A binder at this site on HigB, the toxin of a toxin-antitoxin system from Pseudomonadota, faced a problem of mixed chemistry. Basic, acidic and nonpolar side chains lay close together on a largely helical surface, so a group that suited one target residue could be a poor neighbour for the next.

The target sequence was: MILNFKNKDLRDFFQTGKSSKIAPDLQKRIMGRLDVLDQINNLAELKSVPGFKFHSLNGFDPTRYTIHVNGPWCITFEFSEGDVAQVDLEQYH

The starting binder was a nanobody with this sequence: QVQLVESGGGLVQAGGSLRLSCAASGFTFSIYMTAWYRQAPGKQRELVAAILADGLLFYADFVKGRFTISRGNAKNTVYLQMNSLSVEDTAVYYCATVGLDSSGTRVSYWGQGTQVTVSS

Structure prediction before any mutation:
Amino acid sequence: MILNFKNKDLRDFFQTGKSSKIAPDLQKRIMGRLDVLDQINNLAELKSVPGFKFHSLNGFDPTRYTIHVNGPWCITFEFSEGDVAQVDLEQYH
Amino acid sequence: QVQLVESGGGLVQAGGSLRLSCAASGFTFSIYMTAWYRQAPGKQRELVAAILADGLLFYADFVKGRFTISRGNAKNTVYLQMNSLSVEDTAVYYCATVGLDSSGTRVSYWGQGTQVTVSS
């Protein structure tokens, strides 16, 4: 279950399905990925999804993880005991 | 009232196939994800397969290419084709849908479940 978001605009989008801050062409991809994150029990469930490119990020305590959205865009998060926290939408450049 | 009704479960020998169906009715909501879950006795409920909001298909690692999720869009019906079944697949299988209702509230709906029993 997603407990909280680091990104307020992403939280509002997850809760309402609407956003003026998130590019329209990314919105369905992002919502689908958030729905999966809200429903998983363990991180291994993400490894088999083509296109997610799931992995851990170096240099964070607690550990942060990433799944790919499209282009440079990724969703990042922390995970503990079936719960997802500090969810963010990040651009790698 | 949203209702989800599963069917197609039953007893099958190992190596066999079953096709589960989920019929959805009473929708006045936008639905983002439709999924199949399973729960064996004494185990946690686990996600089996899903159709995401963008149409991407999700499969749990234990599926290993044996199951296929699909949707009949016009009828709000979702299927799970299960092939190469083993005893470890014995569980109650649940259909679920997650989304926003017309008021923008996140909701989830669950079916009653259908029993799948795989004998060796």
């Amino acid at each position: 279950m997603i407990l909280n978001f680091k990104n307020k605009d992403l939280r509002d989008f997850f809760q309402t399905g609407k956003s003026s801050k998130i590019a329209p062409d990314l919105q369905k991809r992002i919502m689908g990925r958030l729905d999966v994150l809200d429903q998983i029990n363990n991180l291994a469930e993400l490894k088999s999804v083509p296109g997610f490119k799931f992995h851990s990020l170096n240099g964070f305590d607690p550990t942060r993880y990433t799944i790919h959205v499209n282009g440079p865009w990724c969703i990042t998060f922390e995970f503990s005991e079936g719960d997802v926290a500090q969810v963010d939408l990040e651009q790698y450049h | 009232q949203v209702q989800l009704v599963e069917s197609g479960g039953g007893l099958v020998q190992a190596g066999g196939s079953l096709r589960l169906s989920c019929a959805a009715s009473g929708f006045t909501f936008s639905i983002y994800m439709t999924a199949w879950y399973r729960q064996a006795p004494g185990k946690q409920r686990e996600l089996v397969a899903a159709i995401l909001a963008d149409g991407l298909l999700f499969y749990a690692d234990f599926v290993k290419g044996r199951f296929t999720i699909s949707r009949g869009n016009a009828k709000n019906t979702v299927y799970l084709q299960m092939n190469s079944l083993s005893v470890e697949d014995t569980a109650v299988y649940y259909c679920a849908t997650v989304g926003l209702d017309s008021s923008g509230t996140r909701v989830s709906y669950w079916g009653q479940g259908t029993q799948v029993t795989v004998s060796s």

All structures and binding outcomes here were predicted computationally, and none was measured. Residues are numbered sequentially along each chain, without an antibody numbering scheme.

In the starting model, the binder's CDR1 loop laid Tyr32 against target Met31, and Met33 against target Asp35 and Gln39. CDR2 reached from target Lys28 and Arg29 across to Val36 and Val49, while CDR3 met target Phe14 through Thr16 as well as Asp35. Each variant carried one mutation and was compared with the working design, meaning the best-ranked sequence up to that point.

## Variant 1: Ala53 to tryptophan

With tryptophan in place of Ala53 in CDR2, the binder ranked worse than the starting design. Alanine had rested against target Met31, and tryptophan kept that contact while also reaching target Lys28. The contacts alone did not explain the decline, although the large ring may have been awkward to accommodate so near the helix.

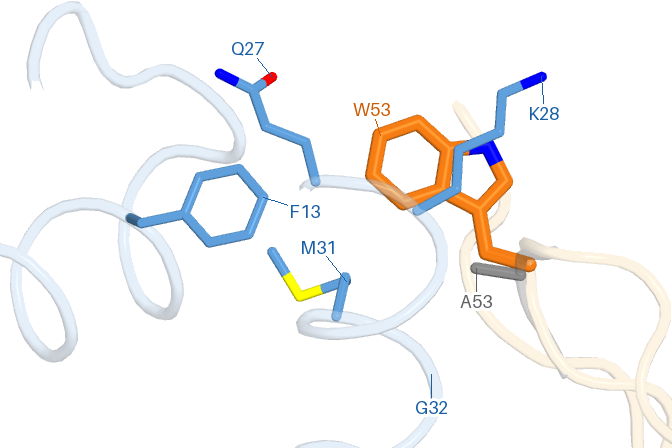
Tryptophan (orange) in place of binder Ala53 (gray), with target residues including Lys28, Met31 and Gly32 in blue. Dashes in these pictures mark polar contacts in a single prediction; the text counts only contacts that most of the models share.

## Variant 2: Met33 to arginine

Arginine in place of Met33 in CDR1 ranked far worse. Methionine had lain against target Asp35 and Gln39, whereas the variant could not be placed reliably on the target. A nearby aspartate can make arginine look attractive, but a salt bridge needs suitable geometry, and this position may have lacked room for a long, charged side chain.

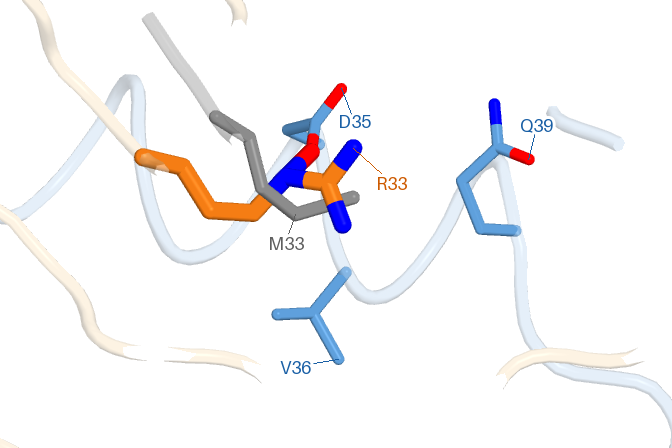
Arginine in place of binder Met33, with target Asp35, Val36 and Gln39.

## Variant 3: Asp54 to leucine

Leucine in place of Asp54 in CDR2 was far inferior by the score. The aspartate had formed a salt bridge with target Arg33 and touched target Lys28 and Arg29. With leucine, the binding arrangement became uncertain. Leucine branches much as aspartate does but is nonpolar, so it probably left this basic cluster without a counter-charge.

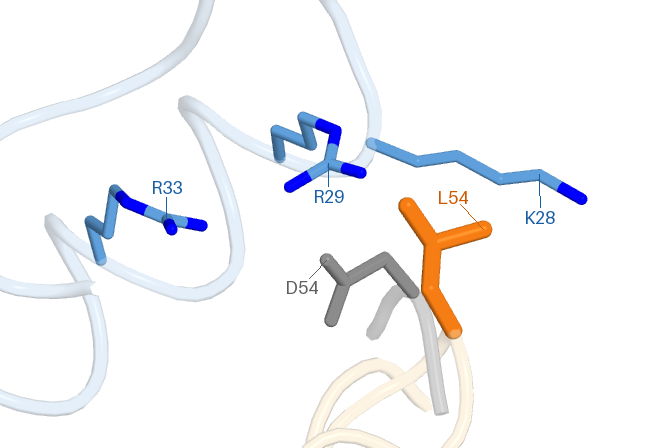
Leucine in place of binder Asp54, beside target Lys28, Arg29 and Arg33.

## Variant 4: Met33 to alanine

The variant with alanine in place of Met33 ranked worse. The shorter side chain still touched target Asp35 but no longer reached Gln39. Elsewhere, binder Arg106 gained a salt bridge with target Asp38, which did not make up the difference. Methionine's flexible length seemed to fill space that a methyl group could not.

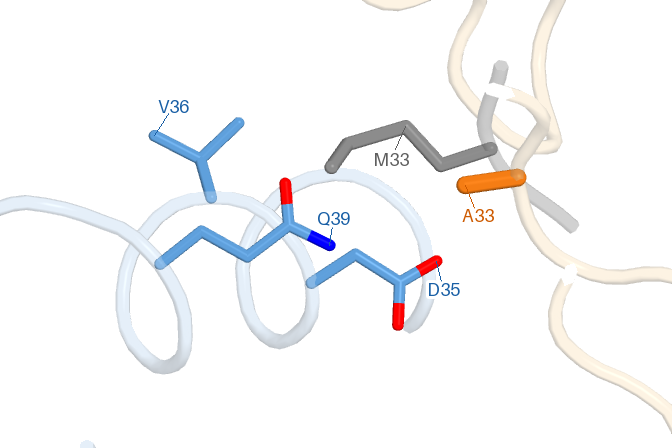
Alanine in place of binder Met33, with target Asp35, Val36 and Gln39.

## Variant 5: Asp54 to histidine

Histidine in place of Asp54 ranked far worse than the working design. The prediction gave no dependable position for the binder, so nothing could be identified as replacing the salt bridge to target Arg33. Histidine can form hydrogen bonds, but it is usually neutral and sometimes positive, which presumably made it a poor substitute among basic residues.

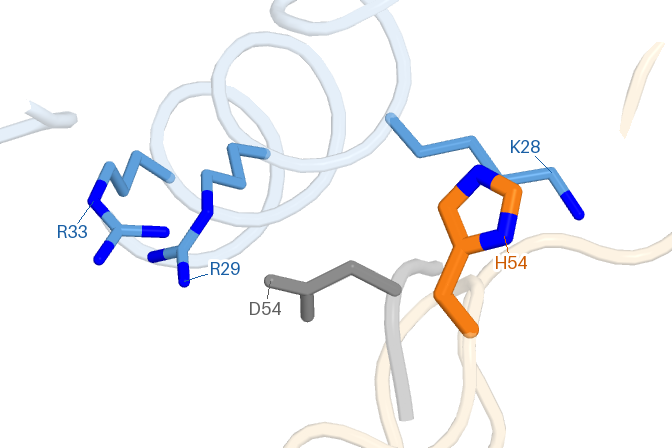
Histidine in place of binder Asp54, overlaid on the working design's pose with target Lys28, Arg29 and Arg33.

## Variant 6: Phe58 to aspartate

Putting aspartate in place of Phe58 in CDR2 gave a far inferior design by the score. The phenyl ring had covered target Val36 and Val49 and lain against Glu45. No trustworthy complex emerged for the variant. The mutation likely carried two costs, uncovering the valines and bringing a negative charge close to the glutamate.

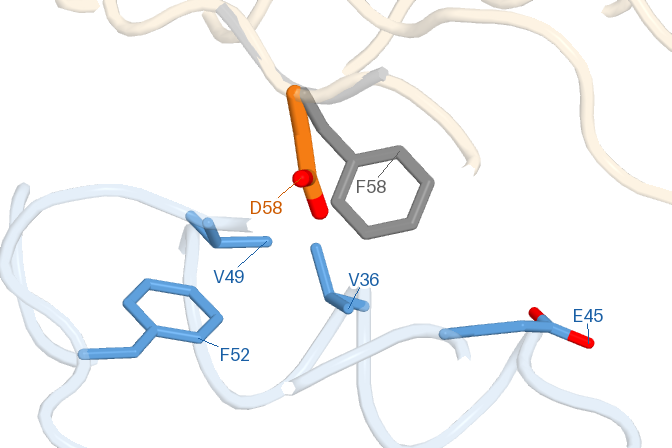
Aspartate in place of binder Phe58, overlaid on the working design's pose with target Val36, Glu45, Val49 and Phe52.

## Variant 7: Arg106 to glutamate

With glutamate in place of Arg106 in CDR3, the design ranked far worse. Arginine had lain along target Phe14 and Gln15, hydrogen-bonded to the Phe14 backbone and paired with target Asp35. The variant's placement was unresolved. Glutamate cannot donate that hydrogen bond and would be expected to repel Asp35, though this mutation could not separate the two effects.

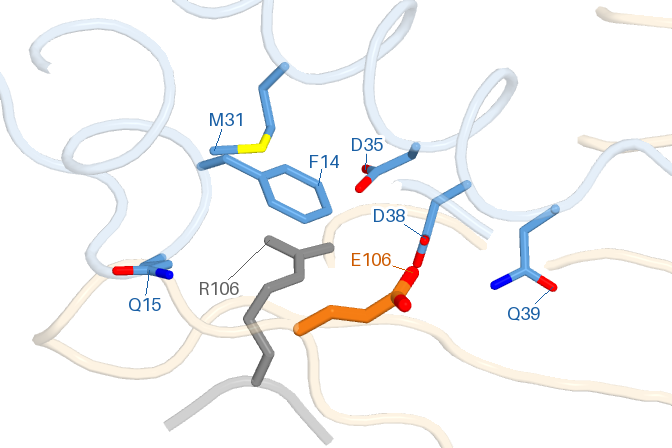
Glutamate in place of binder Arg106, overlaid on the working design's pose with target residues including Phe14, Gln15 and Asp35.

## Variant 8: Phe58 to arginine

Arginine in place of Phe58 ranked far worse. It might in principle have paired with target Glu45, but the model found no convincing way to seat the binder. Since both charges had now fared badly here, the likelier requirement was a nonpolar surface over target Val36 and Val49.

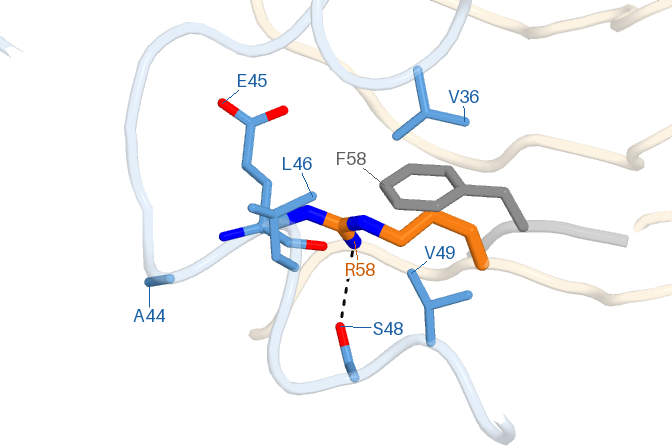
Arginine in place of binder Phe58, with target residues including Val36, Glu45 and Val49.

## Variant 9: Asp54 to tyrosine

By the score, tyrosine in place of Asp54 was far inferior. The ring leaned on target Arg29, but the salt bridge with Arg33 and the contact with Lys28 were gone. In CDR3, binder Arg106 picked up target Met31 while binder Leu100 let go of target Thr16. An aromatic contact with an arginine apparently could not stand in for the charge pair.

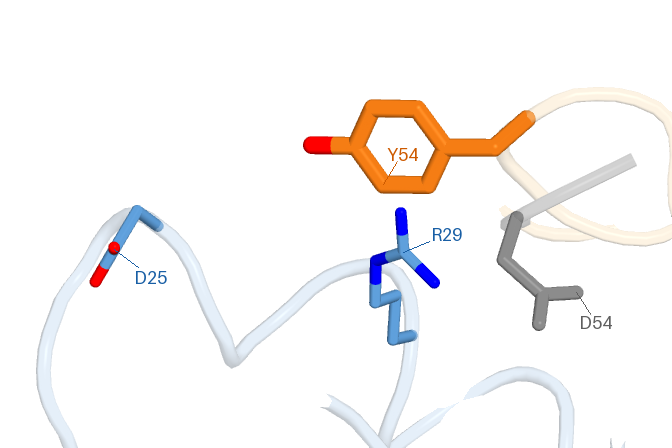
Tyrosine in place of binder Asp54, with target Asp25 and Arg29 and the earlier binder overlaid on the new pose.

## Variant 10: Asp54 to alanine

Alanine in place of Asp54 ranked worse. It only grazed target Arg29, the salt bridge disappeared, and the binder shifted. Binder Tyr32 gained contacts with target Lys28 and Gly32 and a hydrogen bond to Asp35. In exchange, hydrogen bonds were lost between binder Tyr37 and target Gln39 and between binder Arg45 and target Asn41, and binder Leu100 left target Thr16. The penalty was milder than for the earlier replacements here, perhaps because a small side chain let the binder resettle.

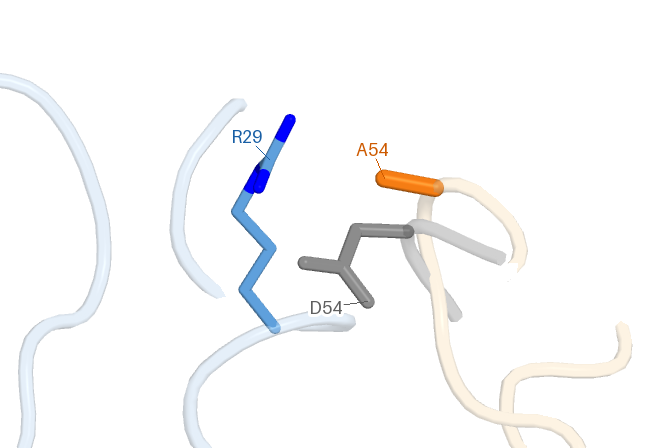
Alanine in place of binder Asp54, with target Arg29 and the earlier binder overlaid on the new pose.

## Variant 11: Asp54 to tryptophan

The design carrying tryptophan in place of Asp54 ranked far worse. Its modelled complex was too uncertain for contacts to be read. An indole ring can stack against lysine or arginine, but here it probably added bulk beside target Lys28, Arg29 and Arg33 while removing the charge that suited them.

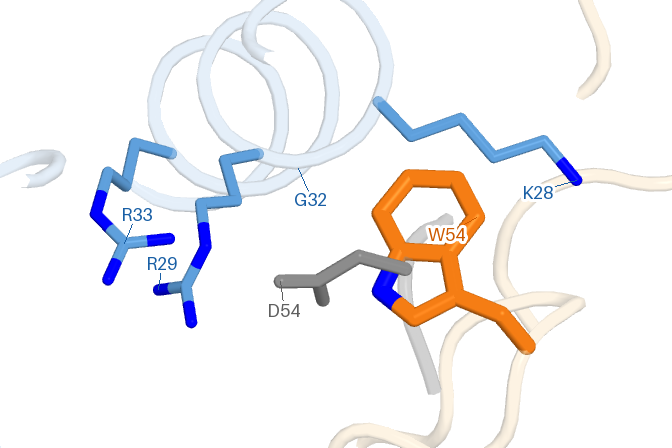
Tryptophan in place of binder Asp54, overlaid on the working design's pose with target Lys28, Arg29, Gly32 and Arg33.

## Variant 12: Asp54 to arginine

Arginine in place of Asp54 proved far inferior by the score. The former partner of target Arg33 now carried the same charge as that residue and its basic neighbours. Repulsion was the simplest interpretation, although there was no reliable structure in which to check it.

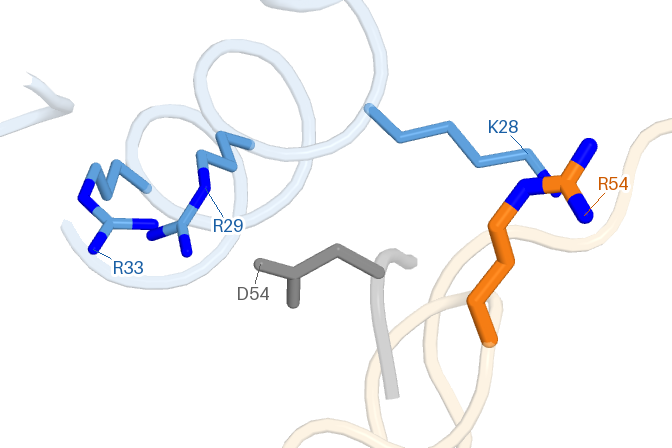
Arginine in place of binder Asp54, overlaid on the working design's pose with target Lys28, Arg29 and Arg33.

## Variant 13: Ala53 to lysine

Lysine in place of Ala53 ranked far worse. Where alanine had sat against target Met31, lysine left the binder without a well-defined position. Both larger residues tried here had ranked below alanine, suggesting limited room, and lysine may have paid a further price for bringing positive charge near target Lys28.

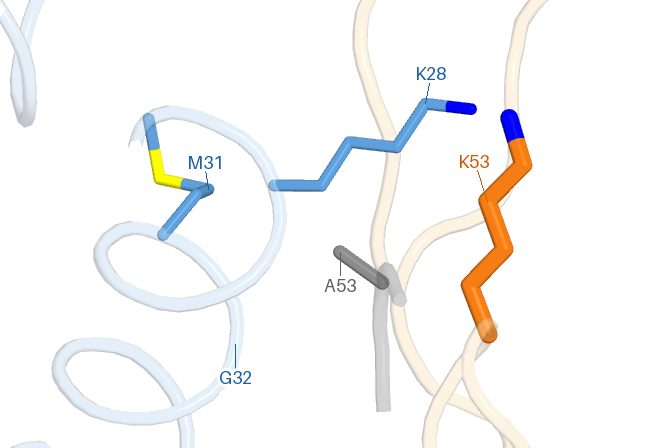
Lysine in place of binder Ala53, with target Lys28, Met31 and Gly32.

## Variant 14: Asp54 to asparagine

With asparagine in place of Asp54, the binder ranked far worse. It could not be docked with any certainty, even though asparagine nearly matches aspartate in size and shape. Because the main difference is a neutral amide instead of a carboxylate, this was the clearest sign that the negative charge facing target Arg33 mattered. The starting sequence was still the working design.

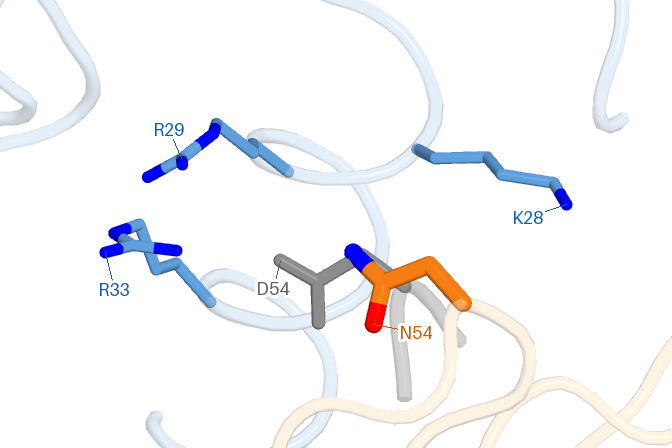
Asparagine in place of binder Asp54, beside target Lys28, Arg29 and Arg33.

## Variant 15: Leu100 to methionine

Methionine in place of Leu100 in CDR3 ranked better. Both side chains rested on target Thr16, and the only other change in contacts was the loss of a backbone hydrogen bond between binder Tyr59 and target Ser48. The contacts therefore did not account for the gain, though an unbranched chain may have fitted the surface more easily. Met100 was carried into the working design.

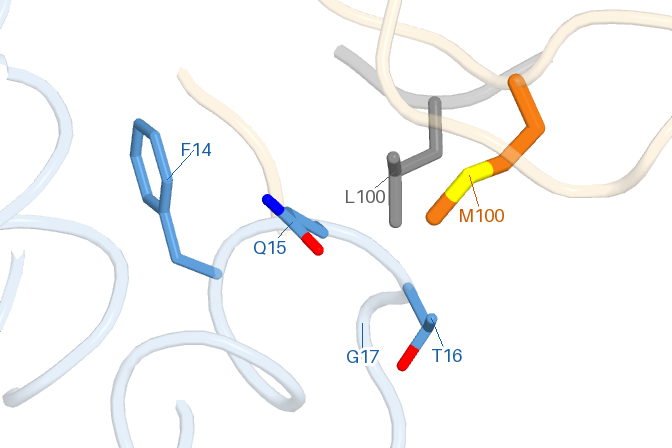
Methionine in place of binder Leu100, with target Phe14, Gln15, Thr16 and Gly17.

## Variant 16: Tyr32 to tryptophan

Tryptophan in place of Tyr32 in CDR1 was superior by the score to the Met100 working design. Tyrosine had touched target Met31, whereas tryptophan spread across Lys28, Met31 and Gly32 and hydrogen-bonded to Asp35. Glycine leaves a shallow hollow on a helix, which plausibly suited a broad, flat indole with an NH group to offer the aspartate.

The binder also shifted. Its Leu47 met target Gln39, its Leu52 reached target Phe52, and its Asp54 added a salt bridge with target Arg29. Binder Met33 and Tyr37 both lost touch with Gln39, including the hydrogen bond from Tyr37. The benefit may thus have come from the new seating as well as from the ring itself. Trp32 joined Met100 in the working design.

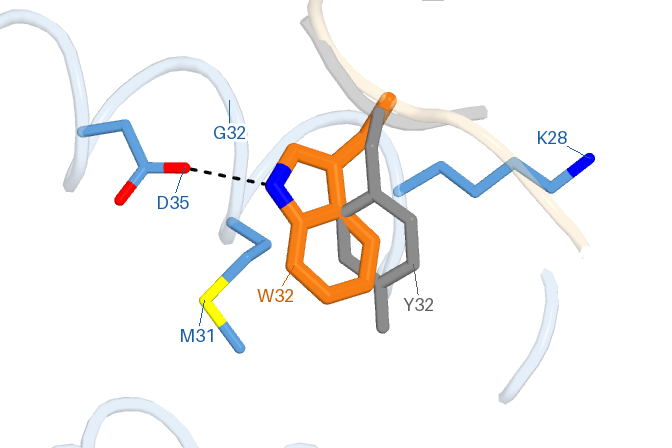
Tryptophan in place of binder Tyr32, with target Lys28, Met31, Gly32 and Asp35 and the earlier binder overlaid on the new pose.

## Variant 17: Trp32 to leucine

Leucine in place of Trp32 ranked worse. Of tryptophan's partners it kept only target Met31, and the binder moved again. The contacts of binder Leu47 with target Gln39 and binder Leu52 with target Phe52 were lost, as was the salt bridge to target Arg29. Binder Tyr37 regained its hydrogen bond to Gln39, and binder Asp54 and Met100 touched target Lys28 and Gln15, respectively. Nonpolar character alone seemed insufficient without the indole's breadth and hydrogen bond, and Trp32 stayed.

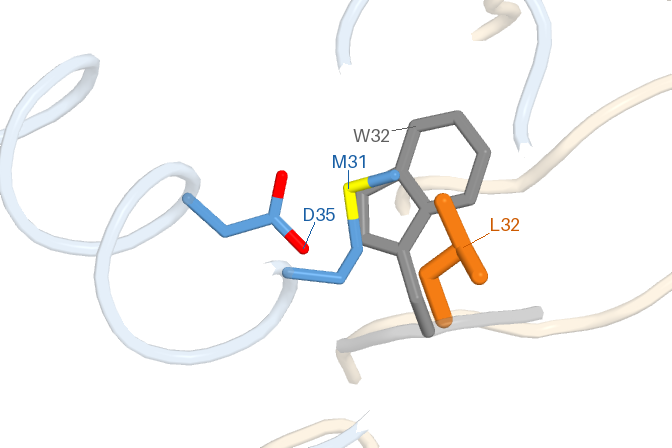
Leucine in place of binder Trp32, with target Met31 and Asp35 and the earlier binder overlaid on the new pose.

## Variant 18: Tyr59 to histidine

Histidine in place of Tyr59 in CDR2 ranked about level with the working design. Tyrosine had only brushed target Glu45, and histidine made similarly faint contact with Glu45 and Ser48. This side chain appeared to contribute little to the interface, and Tyr59 was retained.

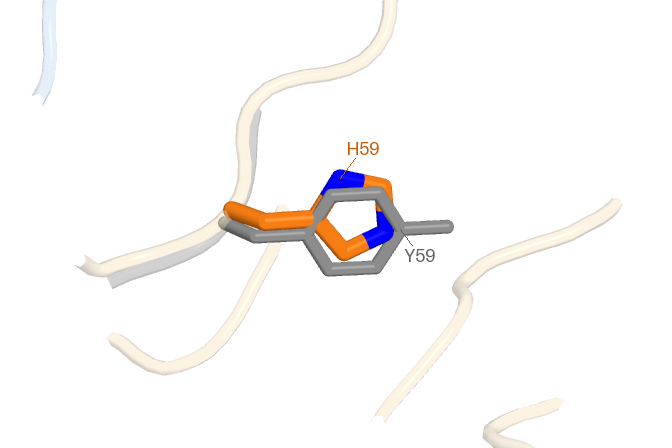
Histidine in place of binder Tyr59, with no target residue near enough to be drawn.

## What the predictions favored

The best design overall carried tryptophan in place of Tyr32 and methionine in place of Leu100. It ranked far better than the start, and its interface was predicted with moderate confidence.

Its sequence was: QVQLVESGGGLVQAGGSLRLSCAASGFTFSIWMTAWYRQAPGKQRELVAAILADGLLFYADFVKGRFTISRGNAKNTVYLQMNSLSVEDTAVYYCATVGMDSSGTRVSYWGQGTQVTVSS

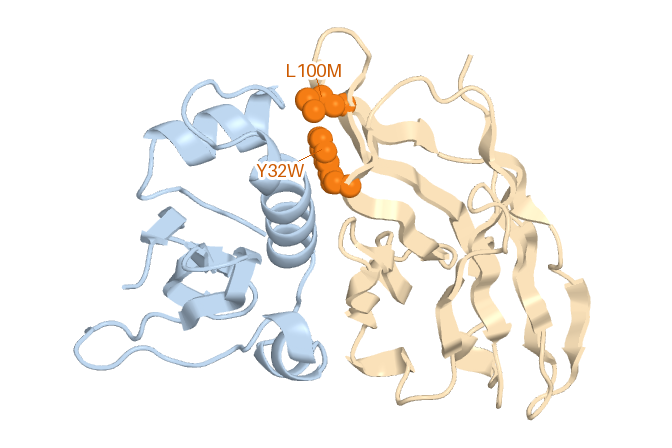
The whole final complex, with the target in pale blue, the binder in pale orange, and binder Trp32 and Met100 as orange spheres.

The predictions favored a binder that matched each charged patch separately. Binder position 54 called for aspartate against target Arg29 and Arg33, with even asparagine ranking far worse. At position 106, arginine paired with target Asp35, and reversing that charge was heavily penalized.

Around these charge pairs, the favored side chains were uncharged and fitted to the surface. Binder Trp32 covered the helix around target Met31 and Gly32 while hydrogen-bonding to Asp35, and binder Phe58 covered target Val36, Ile40 and Val49. Binder Leu52 and Leu56 added nonpolar contact with target Phe52, though neither was varied. Methionine was preferred at binder positions 33 and 100, the latter for no clear structural reason, and a small alanine at 53.

The changes to avoid, by these predictions, were removing the negative charge at binder position 54, placing an acid at 106, introducing either charge at 58, enlarging 53, putting a basic residue at 33 or 53, and shrinking 32 or 33.